# Designing a nanobody against dual specificity protein phosphatase 23

How does a binder hold a surface that mixes charged and nonpolar chemistry? Our site on dual specificity protein phosphatase 23, from Heteroscleromorpha, places two helical arginines beside loops bearing a glutamate and a phenylalanine. Burying charges costs them their water, so a binder must offer polar partners while also fitting the nonpolar patches.

Target sequence: MAFSRRSFSSRFSWFIEGKLAGMPWPEGDAVQFLADQGIRVLVNLTTEPASYQKVAESLGIRCITEDIPDFCPPSMEQIQKIMDLIDKSEGPVGIHCAMGCGRTGTILACYLVASEGYTADDAIVETRKRRKGSIETRRQEQAVKDYEESLKKGRQ

Starting nanobody (VHH): QVQLQESGGGLVQAGGSLRLSCAASGSISSFNFVDWDRQAPGKQRELVATITSAGHTDYADSVKGRFTISRDNAKNTVYLQMNSLKPEDTAVYYCNAGRKLRDDRIEYYWGQGTQVTVSS

Modelled complex:
């Protein structure tokens, strides 16, 4: 067996139960595990091509890439696009990078700001509680803060 | 124990340029990223620029197009080239670096700061 279910499954978690999940790069049998969990959309935040794409699509999982260099923040346009995707998706969305921490955590924190009424500071703290090690760099933290500010300006 | 030392600060007229250096006592290739921050009197620290070990860069909007961060691994030094300086750029500039540990925590290292003063 090329993939240990305990290894990937211990680093997969529902961020919003049945709607939004965070995880590391799905290797081996991980894509079948995601299908079994009901994941319908999988967003790759890395700069690596989604090697799992054919298998995921055969299992009914839509694959999307929004590449972000490691340790860098997402762009505002990427944040907006991913938030819209999560909001409009008819099934659960999975977000991954390499380890499921820095880039993934940044996106998940933005979701709390956009959809759950968190301030950026509270979203960062909460995301780190739910997924330890989330949001690795201060530029990633700043991206969450900038996103909150952009929403305030857009509501005027 | 790795230490960071900033240099290259000073007094410069508006429109001028300065290059800051952040020298590491150990190998900078062991850091996953290096940041430059600044803090003006009476203001909070502002994250100015980041460079990763892969060479990717990111900047605060206030400095985009004027500041460039770069790395020279052979000299164990990270640079901040500051062009078209404005009085608003007056601050103490700090370098800092992060290294991801095996348990995924980031270990941070901080320099002591170098003063940049931009006269009108």
């Amino acid at each position: 067996m090329a993939f240990s279910r305990r290894s990937f499954s211990s680093r997969f978690s529902w961020f919003i139960e049945g709607k939004l999940a965070g995880m590391p790069w799905p290797e081996g049998d991980a894509v079948q595990f995601l299908a079994d969990q009901g994941i319908r959309v999988l967003v790759n935040l890395t700069t690596e091509p989604a090697s799992y794409q054919k298998v995921a699509e055969s299992l009914g999982i839509r694959c999307i890439t929004e590449d972000i260099p490691d340790f860098c923040p997402p762009s505002m346009e990427q944040i907006q696009k991913i938030m819209d995707l999560i909001d409009k998706s008819e099934g659960p969305v999975g977000i991954h990078c390499a380890m499921g921490c820095g880039r993934t955590g940044t996106i998940l924190a933005c979701y709390l700001v956009a959809s759950e009424g968190y301030t950026a500071d509270d979203a960062i703290v909460e995301t780190r509680k739910r997924r330890k090690g989330s949001i690795e760099t201060r530029r990633q933290e700043q991206a969450v803060k900038d996103y909150e500010e952009s929403l305030k300006k857009g509501r005027q | 124990q790795v230490q960071l030392q900033e240099s290259g600060g000073g007094l410069v007229q508006a429109g001028g340029s300065l290059r800051l250096s952040c020298a590491a006592s150990g190998s900078i290739s062991s850091f996953n990223f290096v940041d430059w921050d600044r803090q003006a009197p009476g203001k909070q620290r502002e994250l100015v620029a980041t460079i990763t070990s892969a060479g990717h860069t990111d900047y605060a909007d206030s400095v985009k197009g004027r500041f460039t961060i770069s790395r020279d691994n052979a000299k164990n030094t990270v640079y901040l080239q500051m062009n078209s300086l404005k009085p608003e750029d007056t601050a103490v500039y700090y370098c800092n670096a992060g290294r991801k540990l095996r348990d995924d925590r980031i270990e941070y290292y901080w320099g002591q700061g170098t003063q940049v003063t931009v006269s009108s």

Numbering is sequential along each chain, with no antibody scheme. All structures and outcomes here are computed, not measured in a laboratory.

In the starting model, binder D35 and D37 form salt bridges with target R138, binder D58 with target R139, and binder K100 with target E136. Binder N32 and F33 rest against target F71. Each candidate mutates the best design so far and is compared with it. Mutated positions always belong to the binder.

## Candidate 1: H to V at position 56, G to E at position 98

H56, in CDR2, packs against target P69, while G98, in CDR3, has no stable contact. Following these mutations, the complex shows severely impaired predicted binding. No reliable pose emerges, so we cannot read new contacts or apportion blame. The starting design stays.

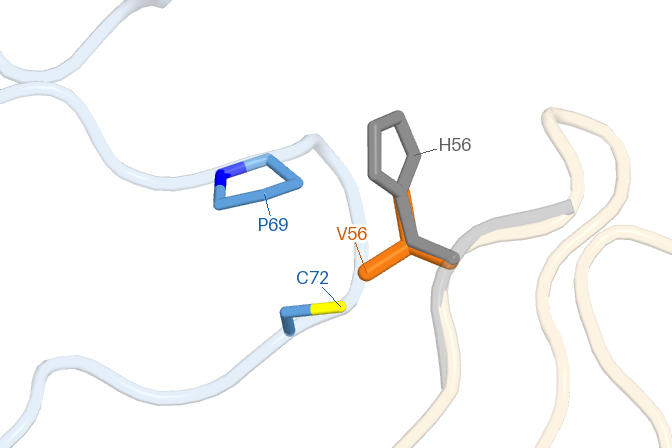
H to V at position 56, laid onto the earlier pose near target P69 and C72, with old side chains gray, new ones orange and target residues blue. Here and below, any dashes link polar atoms that lie close in one sampled model; the text goes by what most predictions agree on, which may be fewer bonds.

## Candidate 2: F to V at position 33, H to V at position 56, L to G at position 101

F33, in CDR1, lies against target F71 and T137, and H56 against target P69. L101, in CDR3, has no lasting contact. For binding to the target, the combination is predicted to be beneficial, and all three mutations carry forward.

V56 meets target P69 and C72, a nonpolar patch suited to valine. V33 only grazes target T137, and G101 makes no steady contact. Binder Y108 now packs against target R138 and moves its backbone-directed hydrogen bond there from target E136. The smaller side chains may let the loops settle differently. Since V56 also appears in candidate 1, its company evidently matters.

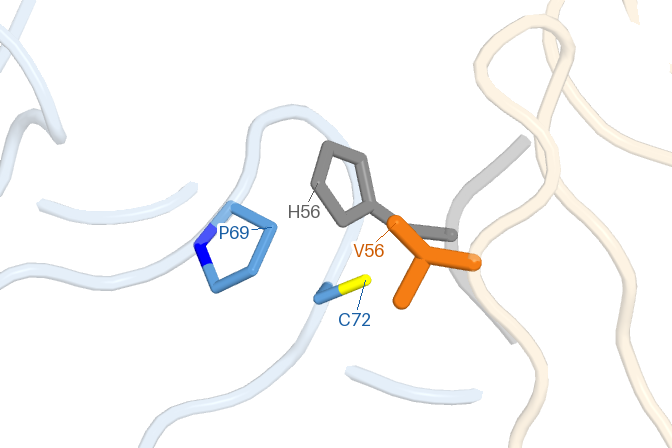
H to V at position 56, with target P69 and C72.

## Candidate 3: D to G at position 104, Y to E at position 108

In CDR3, D104 brushes target E136, while Y108 packs against target R138 and hydrogen-bonds to its backbone. This variant is predicted to bind more tightly than the best design so far, and both mutations are kept.

The new contacts are faint: G104 skims target R128, G133 and S134, and E108 skims target R138. Packing grows elsewhere, with binder V33 and I106 on target T137 and binder K100 on target G133, although binder L47 and Y59 lose contacts with the arginines. Removing an acid near a glutamate and adding one near an arginine plausibly improves the charge match.

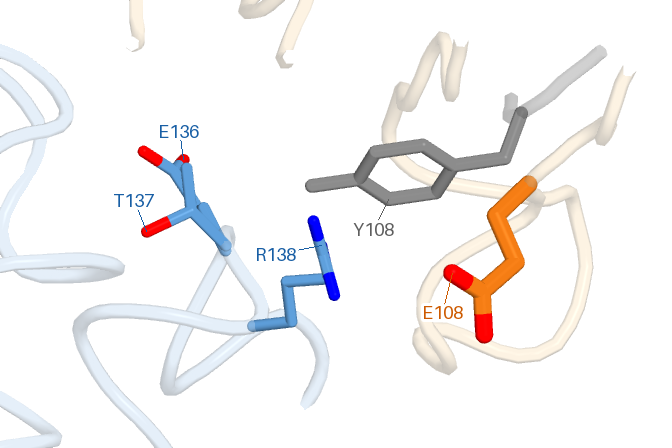
Y to E at position 108, with target E136, T137 and R138.

## Candidate 4: D to Y at position 58, K to Y at position 100

D58, in CDR2, forms a salt bridge with target R139. K100, in CDR3, forms one with target E136 and lies against target G133. For this variant, predicted affinity falls sharply, and it is discarded. The model finds no convincing pose, probably because bulky, neutral tyrosines replace neither charge pair.

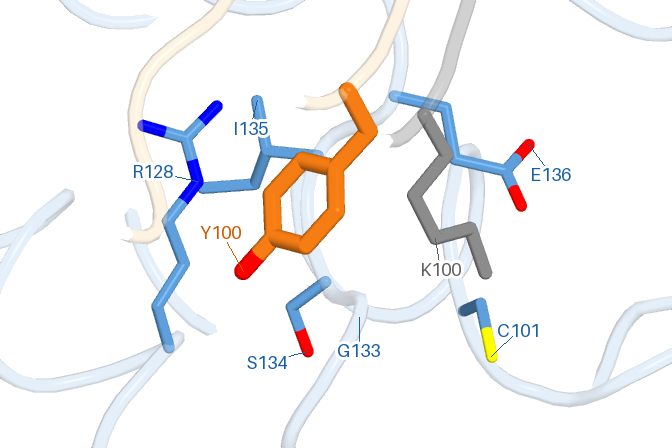
K to Y at position 100, with target C101, R128 and G133 through E136.

## Candidate 5: G to E at position 98

G98 has no side chain and no steady contact. The modelled interaction between the target and this variant benefits, and E98 is retained.

E98 packs against target R138, forms a salt bridge with it and hydrogen-bonds to its backbone. Binder E108 now also packs and pairs with that arginine. This single mutation earns the credit, probably by completing an acidic pocket. Candidate 1 contains it too, but alongside F33 and Y108, among other differences, so its value seems to depend on its surroundings.

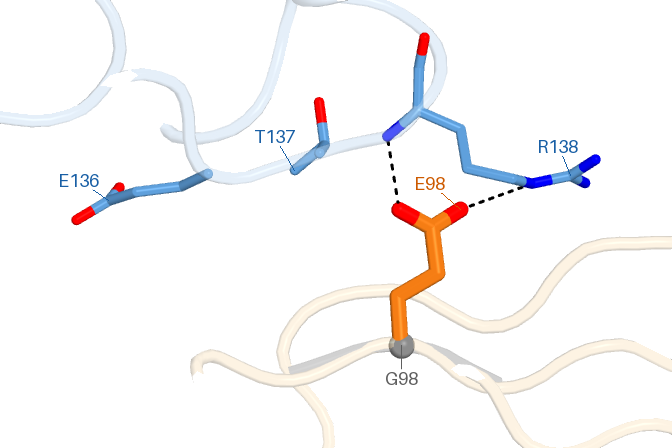
G to E at position 98, with target E136, T137 and R138.

## Candidate 6: D to E at position 58, I to L at position 106

D58 pairs with target R139, and I106, in CDR3, nestles against target E136, T137 and E141. Following these mutations, the complex shows impaired predicted binding, so neither is kept.

E58 preserves the salt bridge. L106 still meets target T137 but trades target E136 and E141 for R138. Both changes conserve chemistry, suggesting that side-chain length or branching matters here.

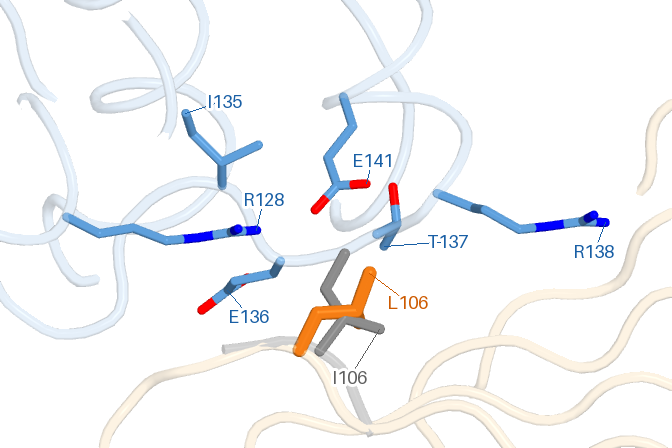
I to L at position 106, with target R128, I135 through R138, and E141.

## Candidate 7: F to L at position 31

F31, in CDR1, has no persistent contact with the target. For predicted binding, the mutation is detrimental, and phenylalanine stays. L31 makes no steady contact either, so contacts do not explain the loss. The ring may help shape its own loop.

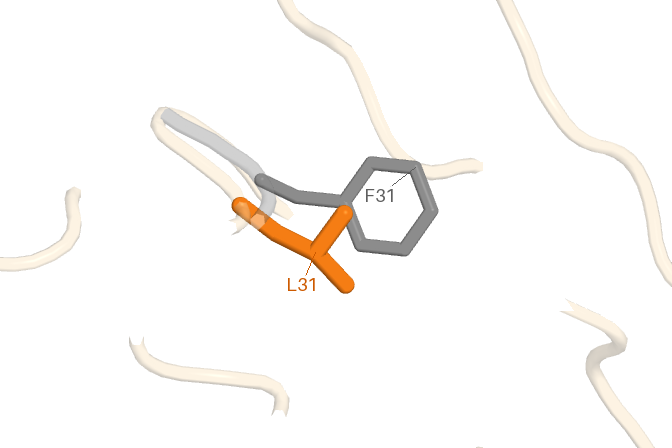
F to L at position 31, with no target residue close enough to draw.

## Candidate 8: T to I at position 52, E to Q at position 98, R to P at position 102

T52, in CDR2, rests on target F71, E98 engages target R138, and R102, in CDR3, brushes target K132. This variant is predicted to bind far less tightly than the best design so far and is dropped.

It has no dependable pose. Glutamine lacks the charge for a salt bridge, isoleucine adds bulk and proline restricts the backbone, and any of these could be responsible.

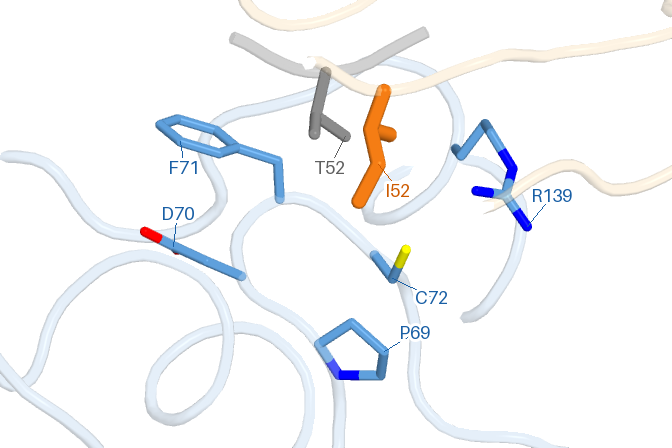
T to I at position 52, with target P69 through C72 and R139.

## Candidate 9: T to W at position 50, E to D at position 98, I to K at position 106

T50, in CDR2, packs against target R139, E98 holds target R138, and I106 contacts target E136, T137 and E141. For this variant, computed affinity falls steeply, and nothing carries forward.

The pose shifts. W50 spreads over target C72, P73 and R139, and K106 moves to target F71. Binder D98 and D35 pair with target R139, while binder D58 loses that partner. The large tryptophan or the shorter acid may displace the binder. New contacts need not mean a better fit.

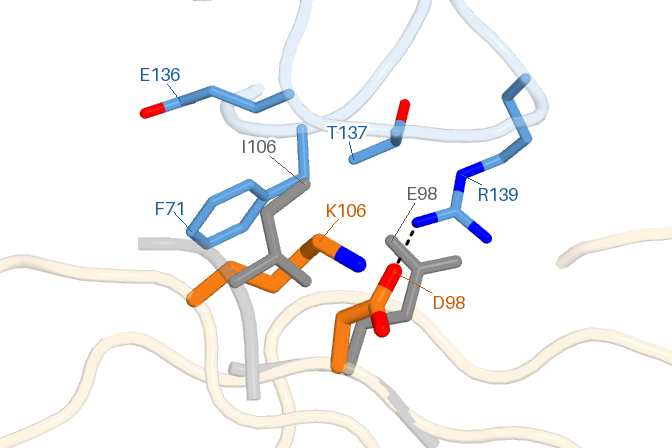
I to K at position 106 and E to D at position 98, with the old binder laid onto the new pose near target F71, E136, T137 and R139.

## Candidate 10: E to V at position 107

E107, in CDR3, has no steady target contact. The predicted interaction is essentially unaffected, and the best design so far stays. V107 also lacks a stable contact, suggesting that this position contributes little despite lying between two interface residues.

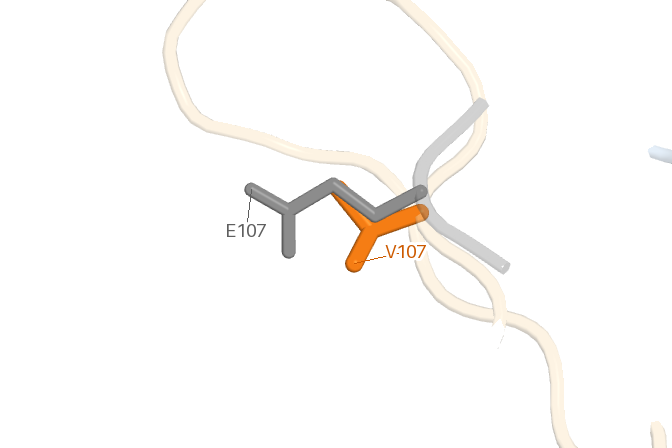
E to V at position 107, with no target residue within drawing range.

## Candidate 11: D to S at position 58, G to K at position 104, R to K at position 105

D58 pairs with target R139. G104 skims target R128 and K132 through S134, and R105, in CDR3, grazes target R128. Following these mutations, the complex shows greatly impaired predicted binding, and they are rejected.

No pose is trustworthy. Serine gives up a salt bridge, while K104 would bring bulk and positive charge toward basic target residues. Either could hurt.

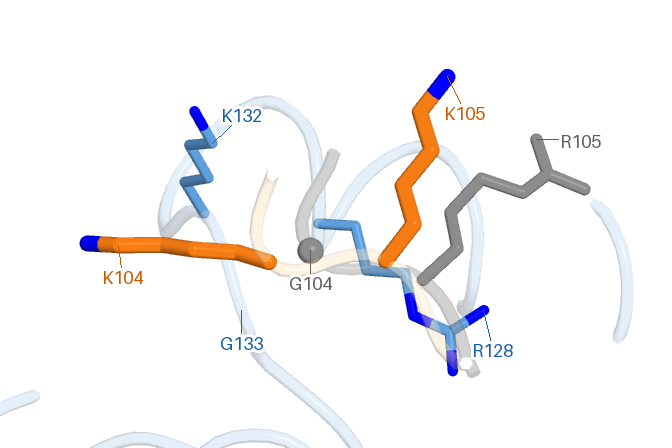
G to K at position 104 and R to K at position 105, laid onto the earlier pose near target R128, K132 and G133.

## Candidate 12: D to Y at position 35, T to D at position 52, E to M at position 108

D35, in CDR1, and E108 both form salt bridges with target R138, and T52 touches target F71. For binding, this set is predicted to be strongly detrimental and is not adopted.

The model cannot place the binder with confidence. Tyrosine may crowd the arginine's pocket, methionine offers it no charge, and aspartate is a poor partner for a phenyl ring.

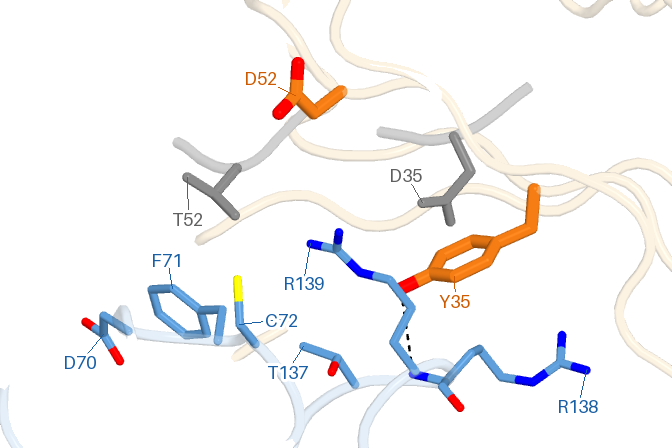
D to Y at position 35 and T to D at position 52, with target D70 through C72 and T137 through R139.

## Candidate 13: N to Y at position 32, D to S at position 58

N32, in CDR1, lies against target F71, and D58 pairs with target R139. This variant is expected to bind far less tightly than the best design so far, which stays.

No reliable pose results. S58 recurs from candidate 11, casting suspicion on the lost charge, although Y32 could also be too large.

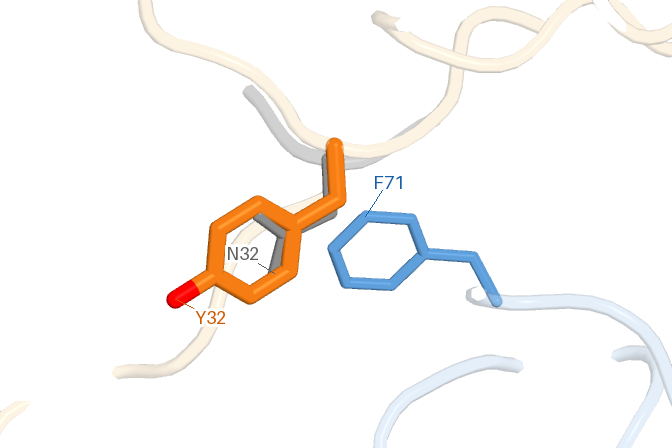
N to Y at position 32, with target F71.

## Candidate 14: V to Y at position 33, G to D at position 104, E to Y at position 108

V33 packs against target T137, G104 skims the target loop around G133, and E108 pairs with target R138. For this variant, predicted affinity drops sharply, and it is set aside.

The pose is uncertain. These mutations restore D104, Y108 and an aromatic ring at position 33, approximating the surroundings of E98 in candidate 1. Perhaps that glutamate fits poorly among such neighbors.

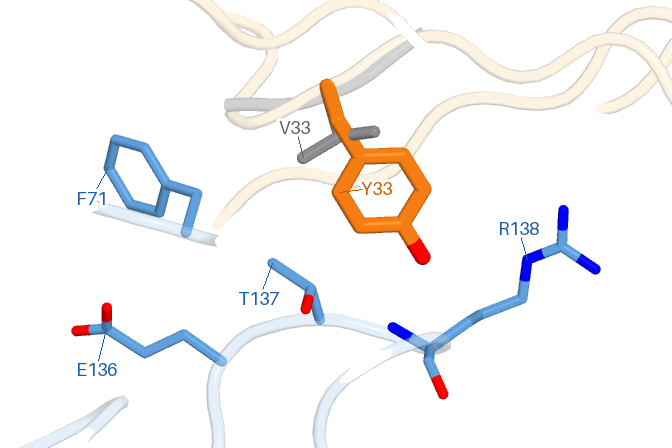
V to Y at position 33, laid onto the earlier pose near target F71 and E136 through R138.

## Candidate 15: N to H at position 96, G to S at position 104

In CDR3, N96 lightly touches target R138, and G104 lies by the target loop around G133. The modelled interaction suffers badly, so neither mutation is kept.

H96 packs against target R138, and S104 hydrogen-bonds to the backbone of target G133. However, binder E108 and W110 lose their hold on that arginine. The histidine may crowd them out, or serine may reshape the loop.

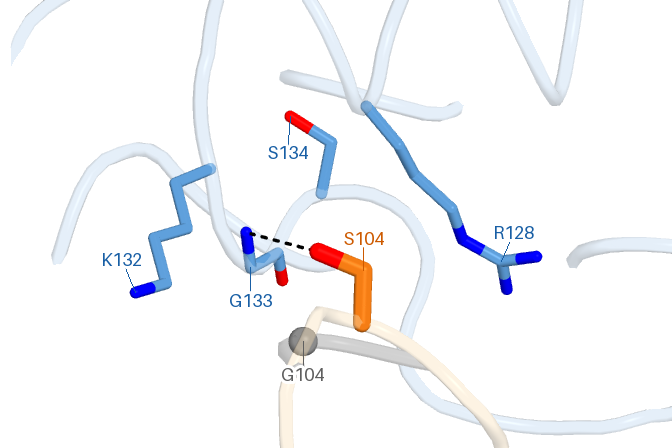
G to S at position 104, with target R128 and K132 through S134.

## Candidate 16: A to G at position 54

A54, in CDR2, has no stable contact with the target. Following this mutation, the complex shows improved predicted binding, and G54 carries forward. It makes no steady contact either, leaving the gain unexplained by contacts. Glycine may ease a turn in the loop.

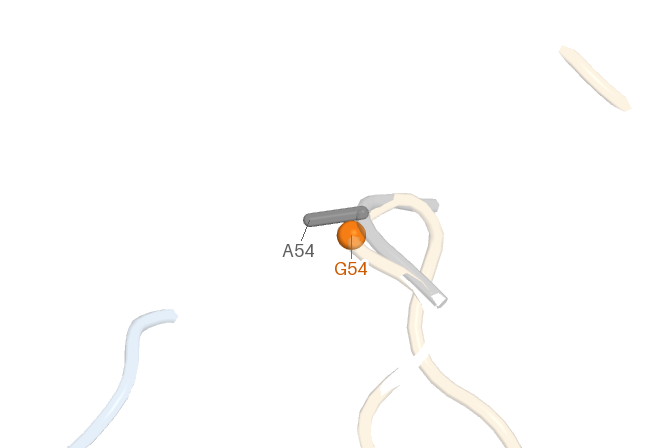
A to G at position 54, with no target residue near enough to show.

## Candidate 17: D to S at position 35, T to S at position 50

D35 forms a salt bridge with target R138, and T50 packs against target R139. For predicted binding, the pair is beneficial, and both are kept.

S35 hydrogen-bonds to target R138, S50 only brushes target R139, and binder D58 now packs against R139. With binder D37, E98 and E108 already around target R138, another acid may be superfluous. Small serines may also leave the arginines more room.

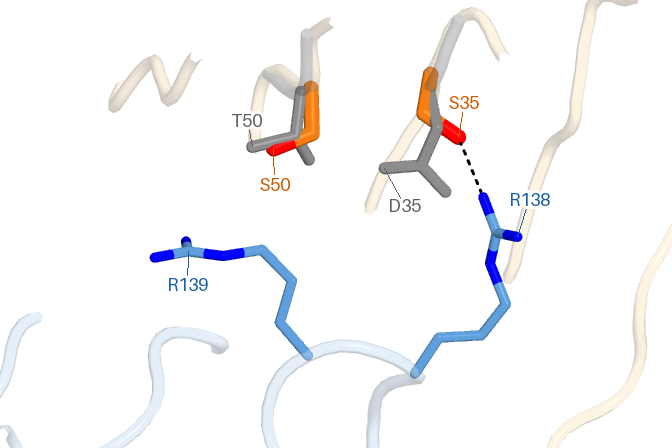
D to S at position 35 and T to S at position 50, with target R138 and R139.

## What the target asks of a binder

Candidate 17 is the best design overall, with a confidently modelled interface and predicted binding far better than at the start.

Final sequence: QVQLQESGGGLVQAGGSLRLSCAASGSISSFNVVSWDRQAPGKQRELVASITSGGVTDYADSVKGRFTISRDNAKNTVYLQMNSLKPEDTAVYYCNAERKGRDGRIEEYWGQGTQVTVSS

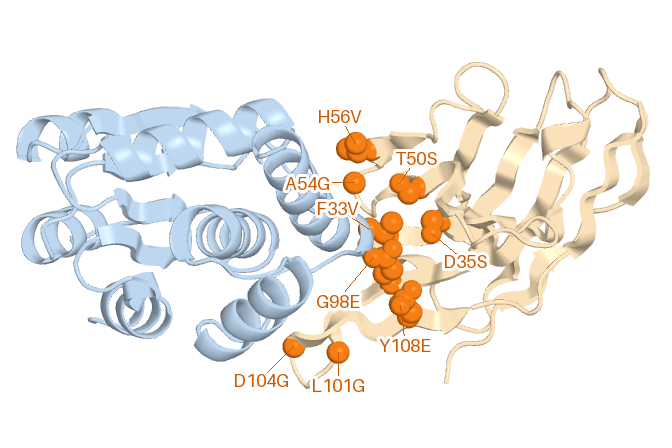
The whole final complex, with the target pale blue, the binder pale orange and side chains that differ from the start as orange spheres.

The predictions favor surrounding target R138 with acids at binder positions 37, 98 and 108, supported by a hydrogen bond from S35 and packing from N96 and W110. They favor aspartate at binder position 58 for target R139, and lysine at position 100 for target E136.

Around these charge pairs, they favor modest side chains: binder V33 and I106 against target T137, binder N32 and T52 against target F71, and binder V56 against target C72. The preferred design also has serine at position 50, glycines at 54, 101 and 104, and phenylalanine at 31.

The predictions argue against adding bulky rings at the interface, enlarging position 104, or replacing D58, E98 or K100. Those changes are tested only in combinations, so the warning against any single one remains an inference.